# Mutations at the interface of an antibody Fv with a DUF2282 domain-containing protein

The target was a DUF2282 domain-containing protein from Pseudomonadota: MKPKFAALILGTTFSMAHAGTPVYGVSKDLGEALEKSVSAVEKAAQAHGTCVSTYPSLDTCKEAKGYWQCTAIRANHKGSCANKPSDLDNVIKAAKGLSGPAAKLGL

The starting antibody Fv, numbered sequentially along each chain, was: VH: EVQLVESGGGLVQPGGSLRLSCAASGFTFSNYEMNWVRQAPGKGLEWVSWIHPVVDFDYYADSVKGRFTISRDNAKNSLSLQMNSLRDEDTAVYYCARDIEPSKGGGMGVWGQGTTVTVSS VL: DIQMTQSPSSVSASVGDRVTITCRASQGISNYLAWYQQKPGKAPKFLIYAASSLHSGVPSRFSGSGSGTDFTLTISSLQPEDFATYYCLQEYSPPLTFGGGTKVEIK

The two are predicted to dock like this:
């Protein structure tokens, strides 16, 4: 009977990867949902002691049941931080007053 | 097994208050929008209220707005409906219902068995 | 508020019949319409989302169609277990509103 050897698993070294926690802004109004998601993610990042990993955009907003949900990402650990996109405030202003499934068409 | 169990129904006089609870199990409660739906005896379904899984955001039917308050406790996997200033027309079976997925655009895919509220003068 | 008008209010049919139920919205709701089945003394059962998408585990004899204001649920070959009341629900804009229901009675 031959002895069984446990195969040595070579340890793989992973580069430190930041992970993020989603934060939401929600409103009937698309611009307000965007604005709330920015405010919420910046507040969450400050409270957690990290930074914003991903700011919201029109692409991170979805509509269902008569409201918009925009998603932003707070970093869980110190790492890559995103700067607030320079056009985001203008997108928010343009999106205010727009609601319902066709709200993005008004942009 | 995904389950929703309502409780807290009973007999109450007009103008009274009642608090309904819904215990959730078998899924990650904090990922899902939750609803209350009611059905008066011999009548159709009426949507009552909806609550977002995470943020403080909810909706009410016009018939209950200002009298009912939906809330959730994600740590306890529970949904609640506080019903104040109850009226005869609030007599119904009350169902707790979970949406099928946040990204699918709706649909209440999981329902409890209901709890009965009777408002009787 | 969006009113949902469901017709007929009741129908009597034989096993094997094709049954068609209609639902009309008071304004355009795109495809944000769901269908539910309810048997006496039981909670509603989800059938169809997004007007035409069959929920997992629902028999293929059920189908939905329509967009905008006019929607149809079809049972292609009625079975004894299909005796129930059927409801449409709009999820386009809160408050969410059900149709009045269609009771399907098997002769």
């Amino acid at each position: 009977m031959k002895p069984k050897f446990a195969a040595l698993i070579l340890g793989t070294t992973f580069s430190m990867a930041h992970a993020g926690t989603p934060v939401y802004g929600v409103s009937k109004d698309l611009g307000e949902a965007l604005e709330k998601s920015v405010s919420a993610v910046e507040k969450a990042a400050q409270a957690h002691g990290t930074c914003v990993s991903t700011y919201p955009s029109l692409d991170t907003c979805k509509e269902a049941k008569g409201y918009w949900q925009c998603t932003a990402i707070r970093a869980n650990h110190k790492g890559s931080c995103a700067n607030k996109p320079s056009d985001l405030d203008n997108v928010i202003k343009a999106a205010k007053g727009l609601s319902g499934p066709a709200a993005k068409l008004g942009l | 097994e995904v389950q929703l169990v309502e409780s807290g129904g009973g007999l109450v006089q007009p103008g009274g208050s009642l608090r309904l609870s819904c215990a959730a199990s078998g899924f990650t409660f904090s990922n899902y929008e939750m609803n209350w739906v009611r059905q008066a005896p011999g009548k159709g379904l009426e949507w009552v209220s909806w609550i977002h899984p995470v943020v403080d955001f909810d909706y009410y039917a016009d018939s209950v707005k200002g009298r009912f308050t939906i809330s959730r406790d994600n740590a306890k996997n529970s949904l609640s409906l506080q019903m104040n200033s109850l009226r005869d027309e609030d007599t119904a079976v009350y169902y707790c219902a979970r949406d099928i997925e946040p990204s699918k655009g709706g649909g209440m895919g999981v329902w409890g068995q209901g709890t009965t509220v009777t408002v009787s003068s | 508020d969006i009113q949902m008008t469901q017709s007929p209010s009741s129908v009597s049919a034989s096993v094997g019949d094709r049954v068609t139920i209609t639902c009309r919205a008071s304004q355009g709701i795109s495809n944000y319409l769901a269908w539910y089945q309810q048997k006496p003394g039981k909670a509603p059962k989800f059938l169809i989302y997004a007007a035409s998408s069959l929920h997992s585990g629902v028999p293929s004899r059920f189908s939905g169609s329509g967009s905008g204001t006019d929607f149809t649920l079809t049972i292609s070959s009625l079975q004894p277990e299909d005796f129930a009341t059927y409801y449409c629900l709009q999820e386009y804009s809160p408050p969410l509103t059900f149709g009045g229901g269609t009771k399907v009675e098997i002769k």

All structures and binding outcomes described here were computed, and none was measured experimentally.

## The binder loops around target K65

The first mutant combined H:I100Y in the heavy chain with L:P94I in the light chain, and its predicted affinity increased over the start. In CDR-H3, the isoleucine had made no stable contact, whereas the tyrosine lay against target A64 (residues without a prefix belong to the target). In CDR-L3, the proline's contact with G66 gave way to a main-chain hydrogen bond between L:I94 and K65, plausibly because isoleucine has the backbone NH that proline lacks. The binder also shifted, and L:Y32 lost its hold on E63 and P101. Neither mutation could be credited alone, and both were carried forward.

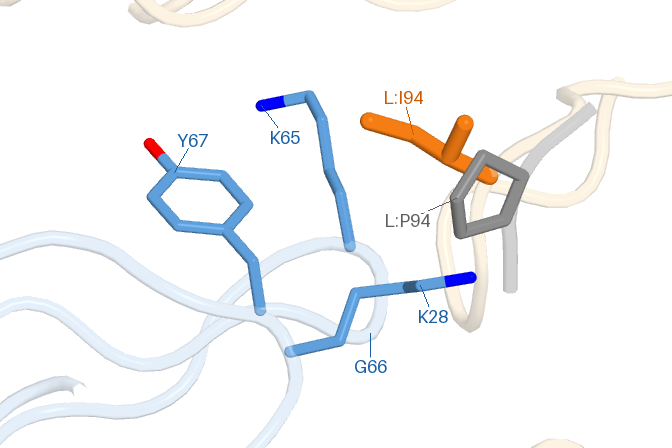
L:P94I is shown with the old side chain in gray, the new one in orange, and target K28, K65, G66 and Y67 in blue. Throughout, dashed lines are the polar contacts of just the one model drawn; the text goes by what most predictions agree on, which may be fewer bonds.

Introducing H:F57Y, H:D99S and L:Y92R left predicted affinity about level with the best design so far. H:Y57 kept the ring's contacts with V26, S27 and Y67 and added a hydrogen bond to the K28 backbone, while L:R92 formed a salt bridge with E63. However, the salt bridge from H:D99 to K65 disappeared, and in the shifted pose L:L96 no longer rested against that lysine. Gains and losses may have cancelled, and the mutations were not kept.

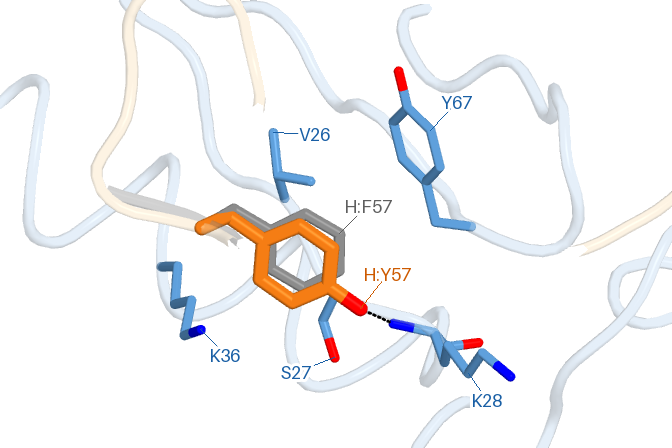
H:F57Y is shown near target V26, S27, K28 and Y67, with the old binder overlaid on the new pose.

The single mutation H:Y100T came out far ahead in the prediction and was retained. The tyrosine had leaned on A64, but the smaller threonine hydrogen-bonded to K65. Nearby, H:S103 gained contact with K62, while L:L96 lost contact with K65. A polar link to K65 therefore seemed more useful at this position than a ring against A64.

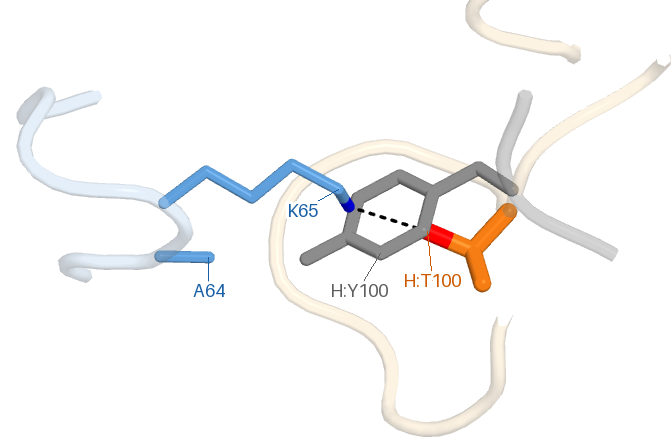
H:Y100T is shown beside target A64 and K65.

## The binder surface facing target K28, G66 and Y67

With L:Y32D, L:Y92D and L:I94W, predicted affinity decreased sharply, and the mutant was set aside. In the best design so far, L:Y32 only grazed the target, but L:Y92 lay against P101 and shared a backbone hydrogen bond with G66, and L:I94 engaged both K28 and K65. The mutant could not be placed reliably on the target, so its contacts were unknown. Replacing a ring beside P101 with a charge, or crowding L:94 with tryptophan, could each have contributed.

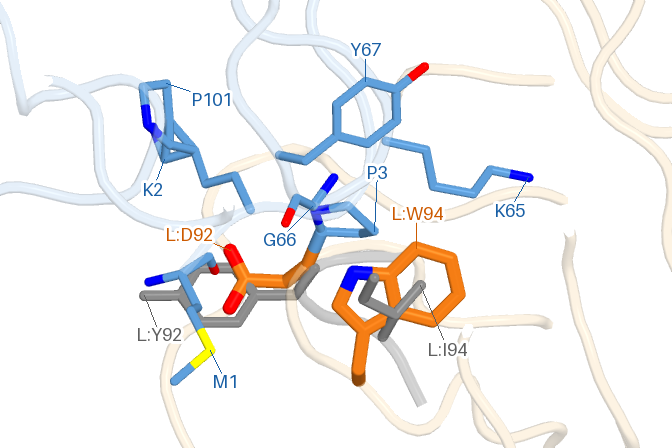
L:I94W and L:Y92D are shown with target residues including K65, G66, Y67 and P101.

H:Y59F, which removed a hydroxyl group from CDR-H2, came out behind in the prediction and was not kept. The phenylalanine still touched K28 and also reached Y67. Elsewhere, L:I94 lost its hydrogen bond and packing with K28, and H:V55 parted from Y24. The hydroxyl may have helped to position K28 between the two binder chains, although it had no stable hydrogen bond to the target itself.

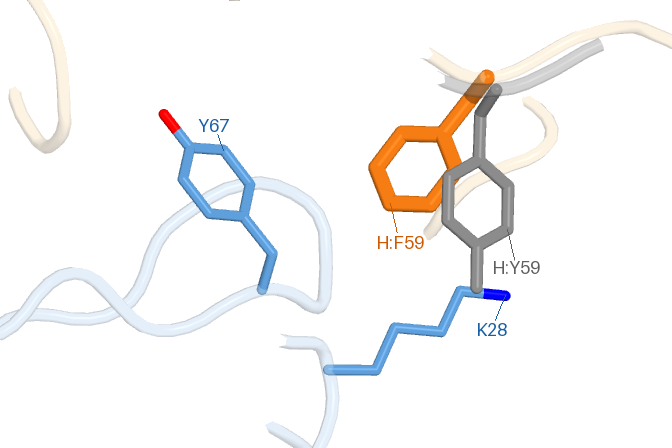
H:Y59F is shown next to target K28 and Y67.

A mutant carrying H:E33Y, L:Y92W and L:I94Q fell far behind in the prediction and was discarded. In CDR-H1, H:E33 had formed a salt bridge with K65 and had both hydrogen-bonded to and packed against Y67. Tyrosine could not supply that negative charge, and the light-chain mutations simultaneously altered the residues beside P101 and K28. No dependable model of the complex emerged, leaving the cause unresolved.

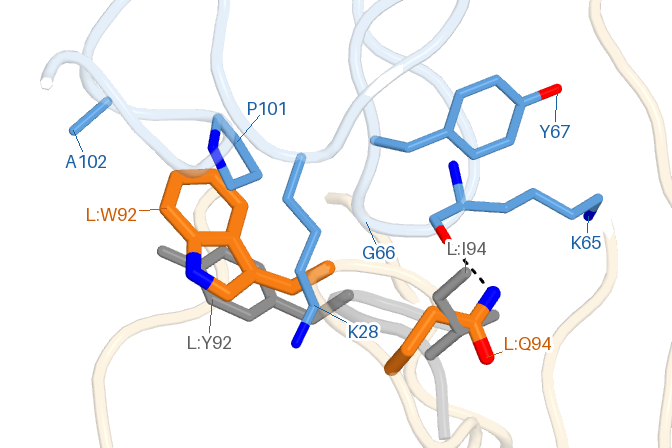
L:Y92W and L:I94Q are shown with target K28, K65, G66, Y67 and P101.

## Heavy-chain contacts with the target strands

Predicted affinity decreased with H:P102V, so the proline stayed. It had rested against Q69, which the valine scarcely reached. H:E33 also stopped packing against Y67, although L:L96 regained contact with K65. Because proline restricts the backbone, it may have held CDR-H3 in a shape suited to this strand.

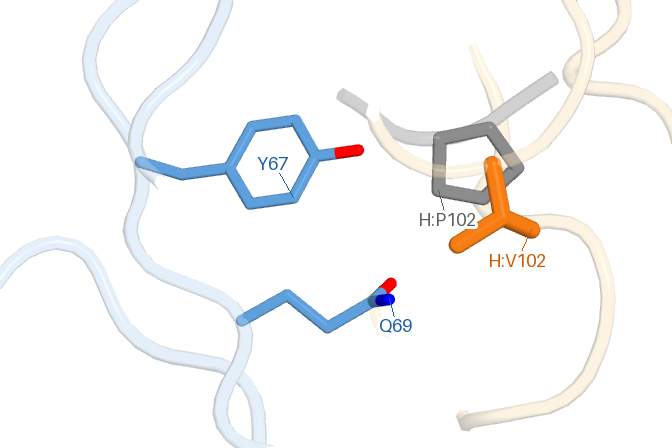
H:P102V is shown near target Y67 and Q69.

H:V55I lengthened a CDR-H2 side chain by one carbon, and predicted affinity decreased greatly. Valine and isoleucine both sat against Y24 and V26, so the contacts did not explain the result. A tight steric limit was one possibility. The valine was retained.

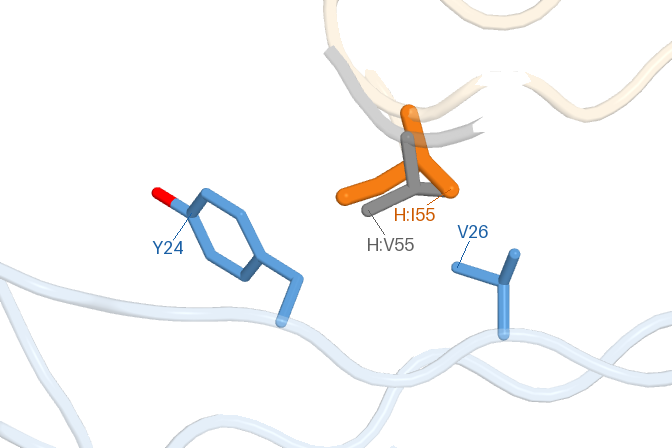
H:V55I is shown against target Y24 and V26.

## CDR-H3 and CDR-L3 along the target turn

Pairing H:T100A with L:S93G put the mutant far behind in the prediction, and neither mutation was kept. Alanine could not reproduce the threonine's hydrogen bond to K65 and made no lasting contact. L:S93 had only brushed K28, K65 and G66, and glycine remained marginally in touch with the latter two. L:I94 moved its packing from K28 to K65, and L:E91 gained a salt bridge to K65, which evidently did not compensate. This comparison could not separate the two mutations.

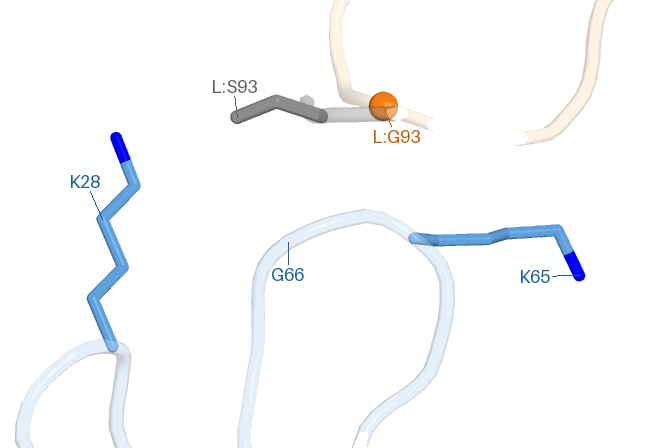
L:S93G is shown beside target K28, K65 and G66.

The combination of H:T100Y, H:S103L and L:Y32K increased predicted affinity and became the best design so far. Unlike the earlier tyrosine at this position, H:Y100 now hydrogen-bonded to K65 and packed against it. H:L103 extended the serine's contact with K62 to include Q69, while L:K32 had no persistent partner. L:L96 returned to K65, and H:E33 lost its packing with Y67. The value of H:100 thus appeared to depend on whether its surroundings let it engage K65, although the gain could not be assigned to any one mutation.

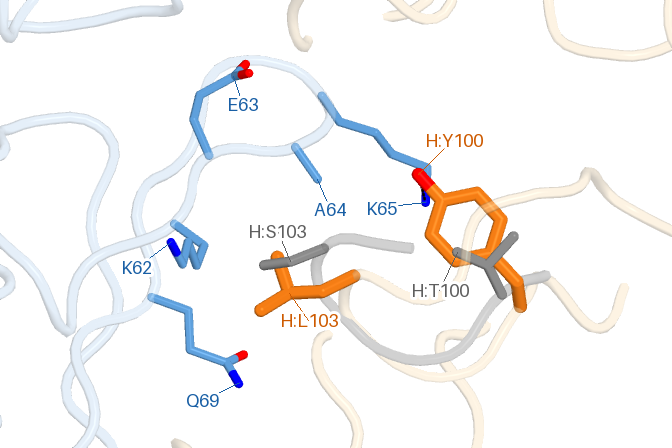
H:S103L and H:T100Y are shown with target K62, E63, A64, K65 and Q69.

Made alone on this background, L:S93G caused a large decrease in predicted affinity and was rejected. The contacts offered little explanation: only a faint touch on K28 vanished, while H:Y59 gained a hydrogen bond to K28 and L:I94 gained packing with K65. Glycine may have loosened CDR-L3 between L:Y92 and L:I94, whose backbones both bonded to the target. The same effect could have contributed when it was paired with H:T100A.

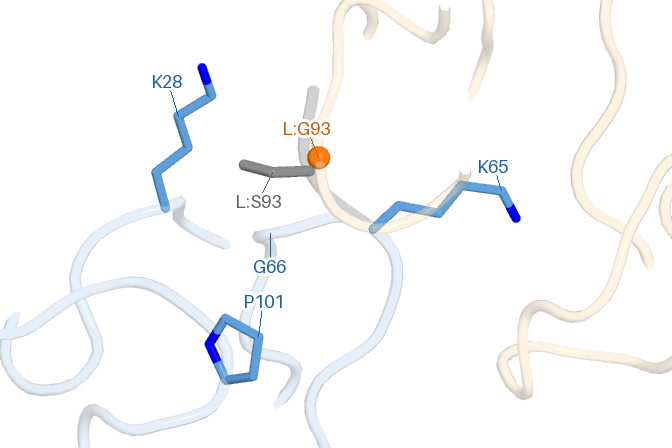
L:S93G is shown with target K28, K65, G66 and P101.

## The polar network at target K65 and Y67

The mutant with H:E33F, H:H52F and L:I94L came out far behind in the prediction and was dropped. H:F33 touched K65 but offered neither the glutamate's salt bridge nor its hydrogen bond to Y67. H:F52 preserved the histidine's packing with V26 and Y67 but lost its bond to Q69. L:L94 still held K28 and touched G66, yet lacked the backbone bond to K65, and H:Y100 also lost its hydrogen bond to that lysine. Extra packing around K65 and a salt bridge from L:E91 apparently could not replace this polar network.

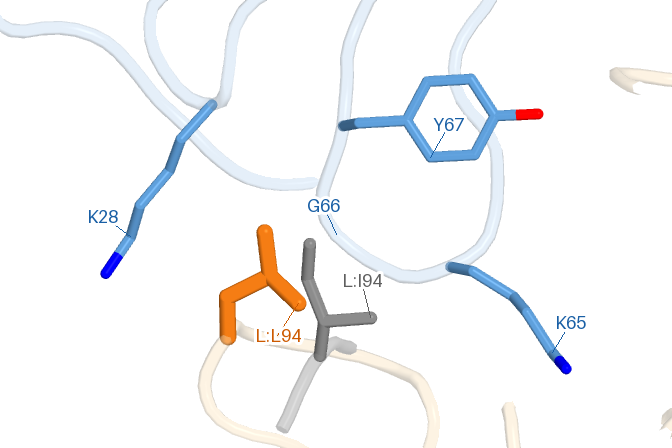
L:I94L is shown among target K28, K65, G66 and Y67.

Predicted affinity decreased steeply when the adjacent mutations L:E91D, L:Y92L and L:S93T were made together, and none was retained. Local contacts hardly changed: L:D91 and L:T93 stayed at the fringe of the interface, and L:L92 kept the tyrosine's contacts with G66 and P101. On the heavy chain, however, H:Y100 lost both its hydrogen bond and its packing with K65. This suggested that CDR-L3 side chains indirectly influenced how CDR-H3 met the lysine.

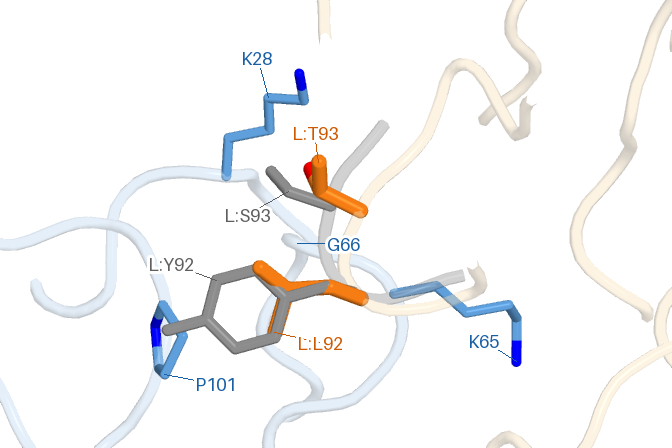
L:Y92L and L:S93T are shown near target K28, K65, G66 and P101.

H:L103Y together with L:I94S came out behind in the prediction, leaving the best design so far unchanged. The tyrosine reached further than leucine, adding contacts with E63 and A64 and hydrogen bonds to Y67 and Q69. The serine bonded to the K65 backbone but gave up the isoleucine's hold on K28, which instead gained a hydrogen bond from H:Y59. H:Y100 again disengaged from K65. These losses may have outweighed the broader contact at H:103.

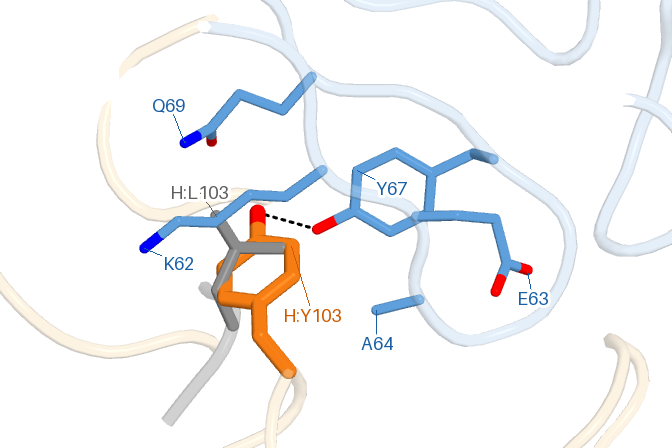
H:L103Y is shown with target K62, E63, A64, Y67 and Q69.

With H:E33L alone, predicted affinity decreased by a wide margin, and the glutamate was kept. Leucine lay against Y67 but could form neither the hydrogen bond to it nor the salt bridge with K65. The hydrogen bonds from H:Y100 and L:I94 to K65, and from L:Y92 to G66, also disappeared, although L:K32 gained a salt bridge with E63. The carboxylate probably anchored the target turn where both chains could reach it.

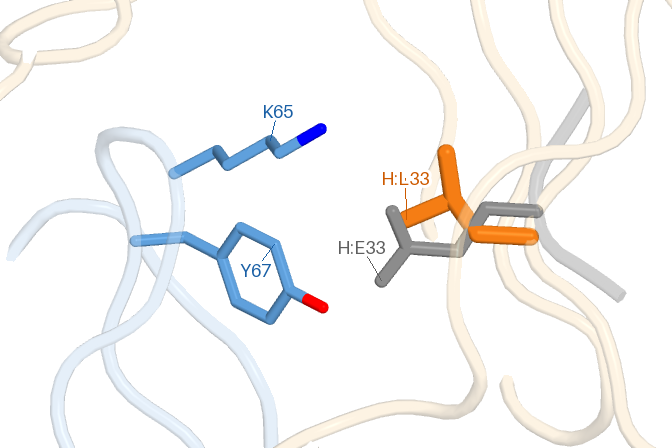
H:E33L is shown beside target K65 and Y67.

## The interface as a whole

The best design overall differed from the start by H:I100Y, H:S103L, L:Y32K and L:P94I. It came out far ahead of the start in the prediction, and its interface was modelled with confidence.

Its sequence was: VH: EVQLVESGGGLVQPGGSLRLSCAASGFTFSNYEMNWVRQAPGKGLEWVSWIHPVVDFDYYADSVKGRFTISRDNAKNSLSLQMNSLRDEDTAVYYCARDYEPLKGGGMGVWGQGTTVTVSS VL: DIQMTQSPSSVSASVGDRVTITCRASQGISNKLAWYQQKPGKAPKFLIYAASSLHSGVPSRFSGSGSGTDFTLTISSLQPEDFATYYCLQEYSIPLTFGGGTKVEIK

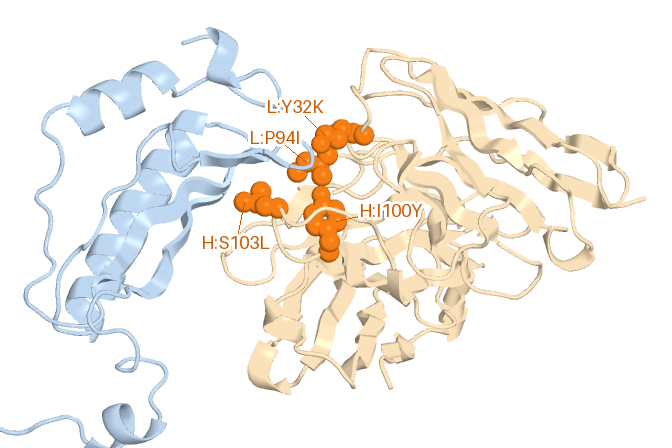
The final complex is shown with the target in pale blue, the binder in pale orange, and side chains that differ from the start as orange spheres.

The predictions favored a binder that surrounded K65, with acidic side chains at H:33 and H:99 and a hydrogen-bonding residue at H:100, either threonine or tyrosine depending on its neighbors. The evidence for the acid was strongest at H:33, since H:D99 was replaced without net cost in one combined mutant. They also favored a CDR-L3 whose backbone bonded to K65 and G66, with tyrosine at L:92 against P101, serine at L:93 and isoleucine at L:94 against K28.

Along the strands, the favored design placed the rings of H:W50, H:H52 and H:F57 around Y67, valine at H:55 against Y24 and V26, and tyrosine at H:59 beside K28. It kept proline at H:102 and spanned K62 and Q69 with leucine at H:103. The predictions argued against an uncharged hydrophobic residue at H:33, glycine at L:93, and even the modest changes H:V55I, H:Y59F and H:P102V. Added contacts elsewhere did not raise predicted affinity when the existing polar bonds to K65 were lost.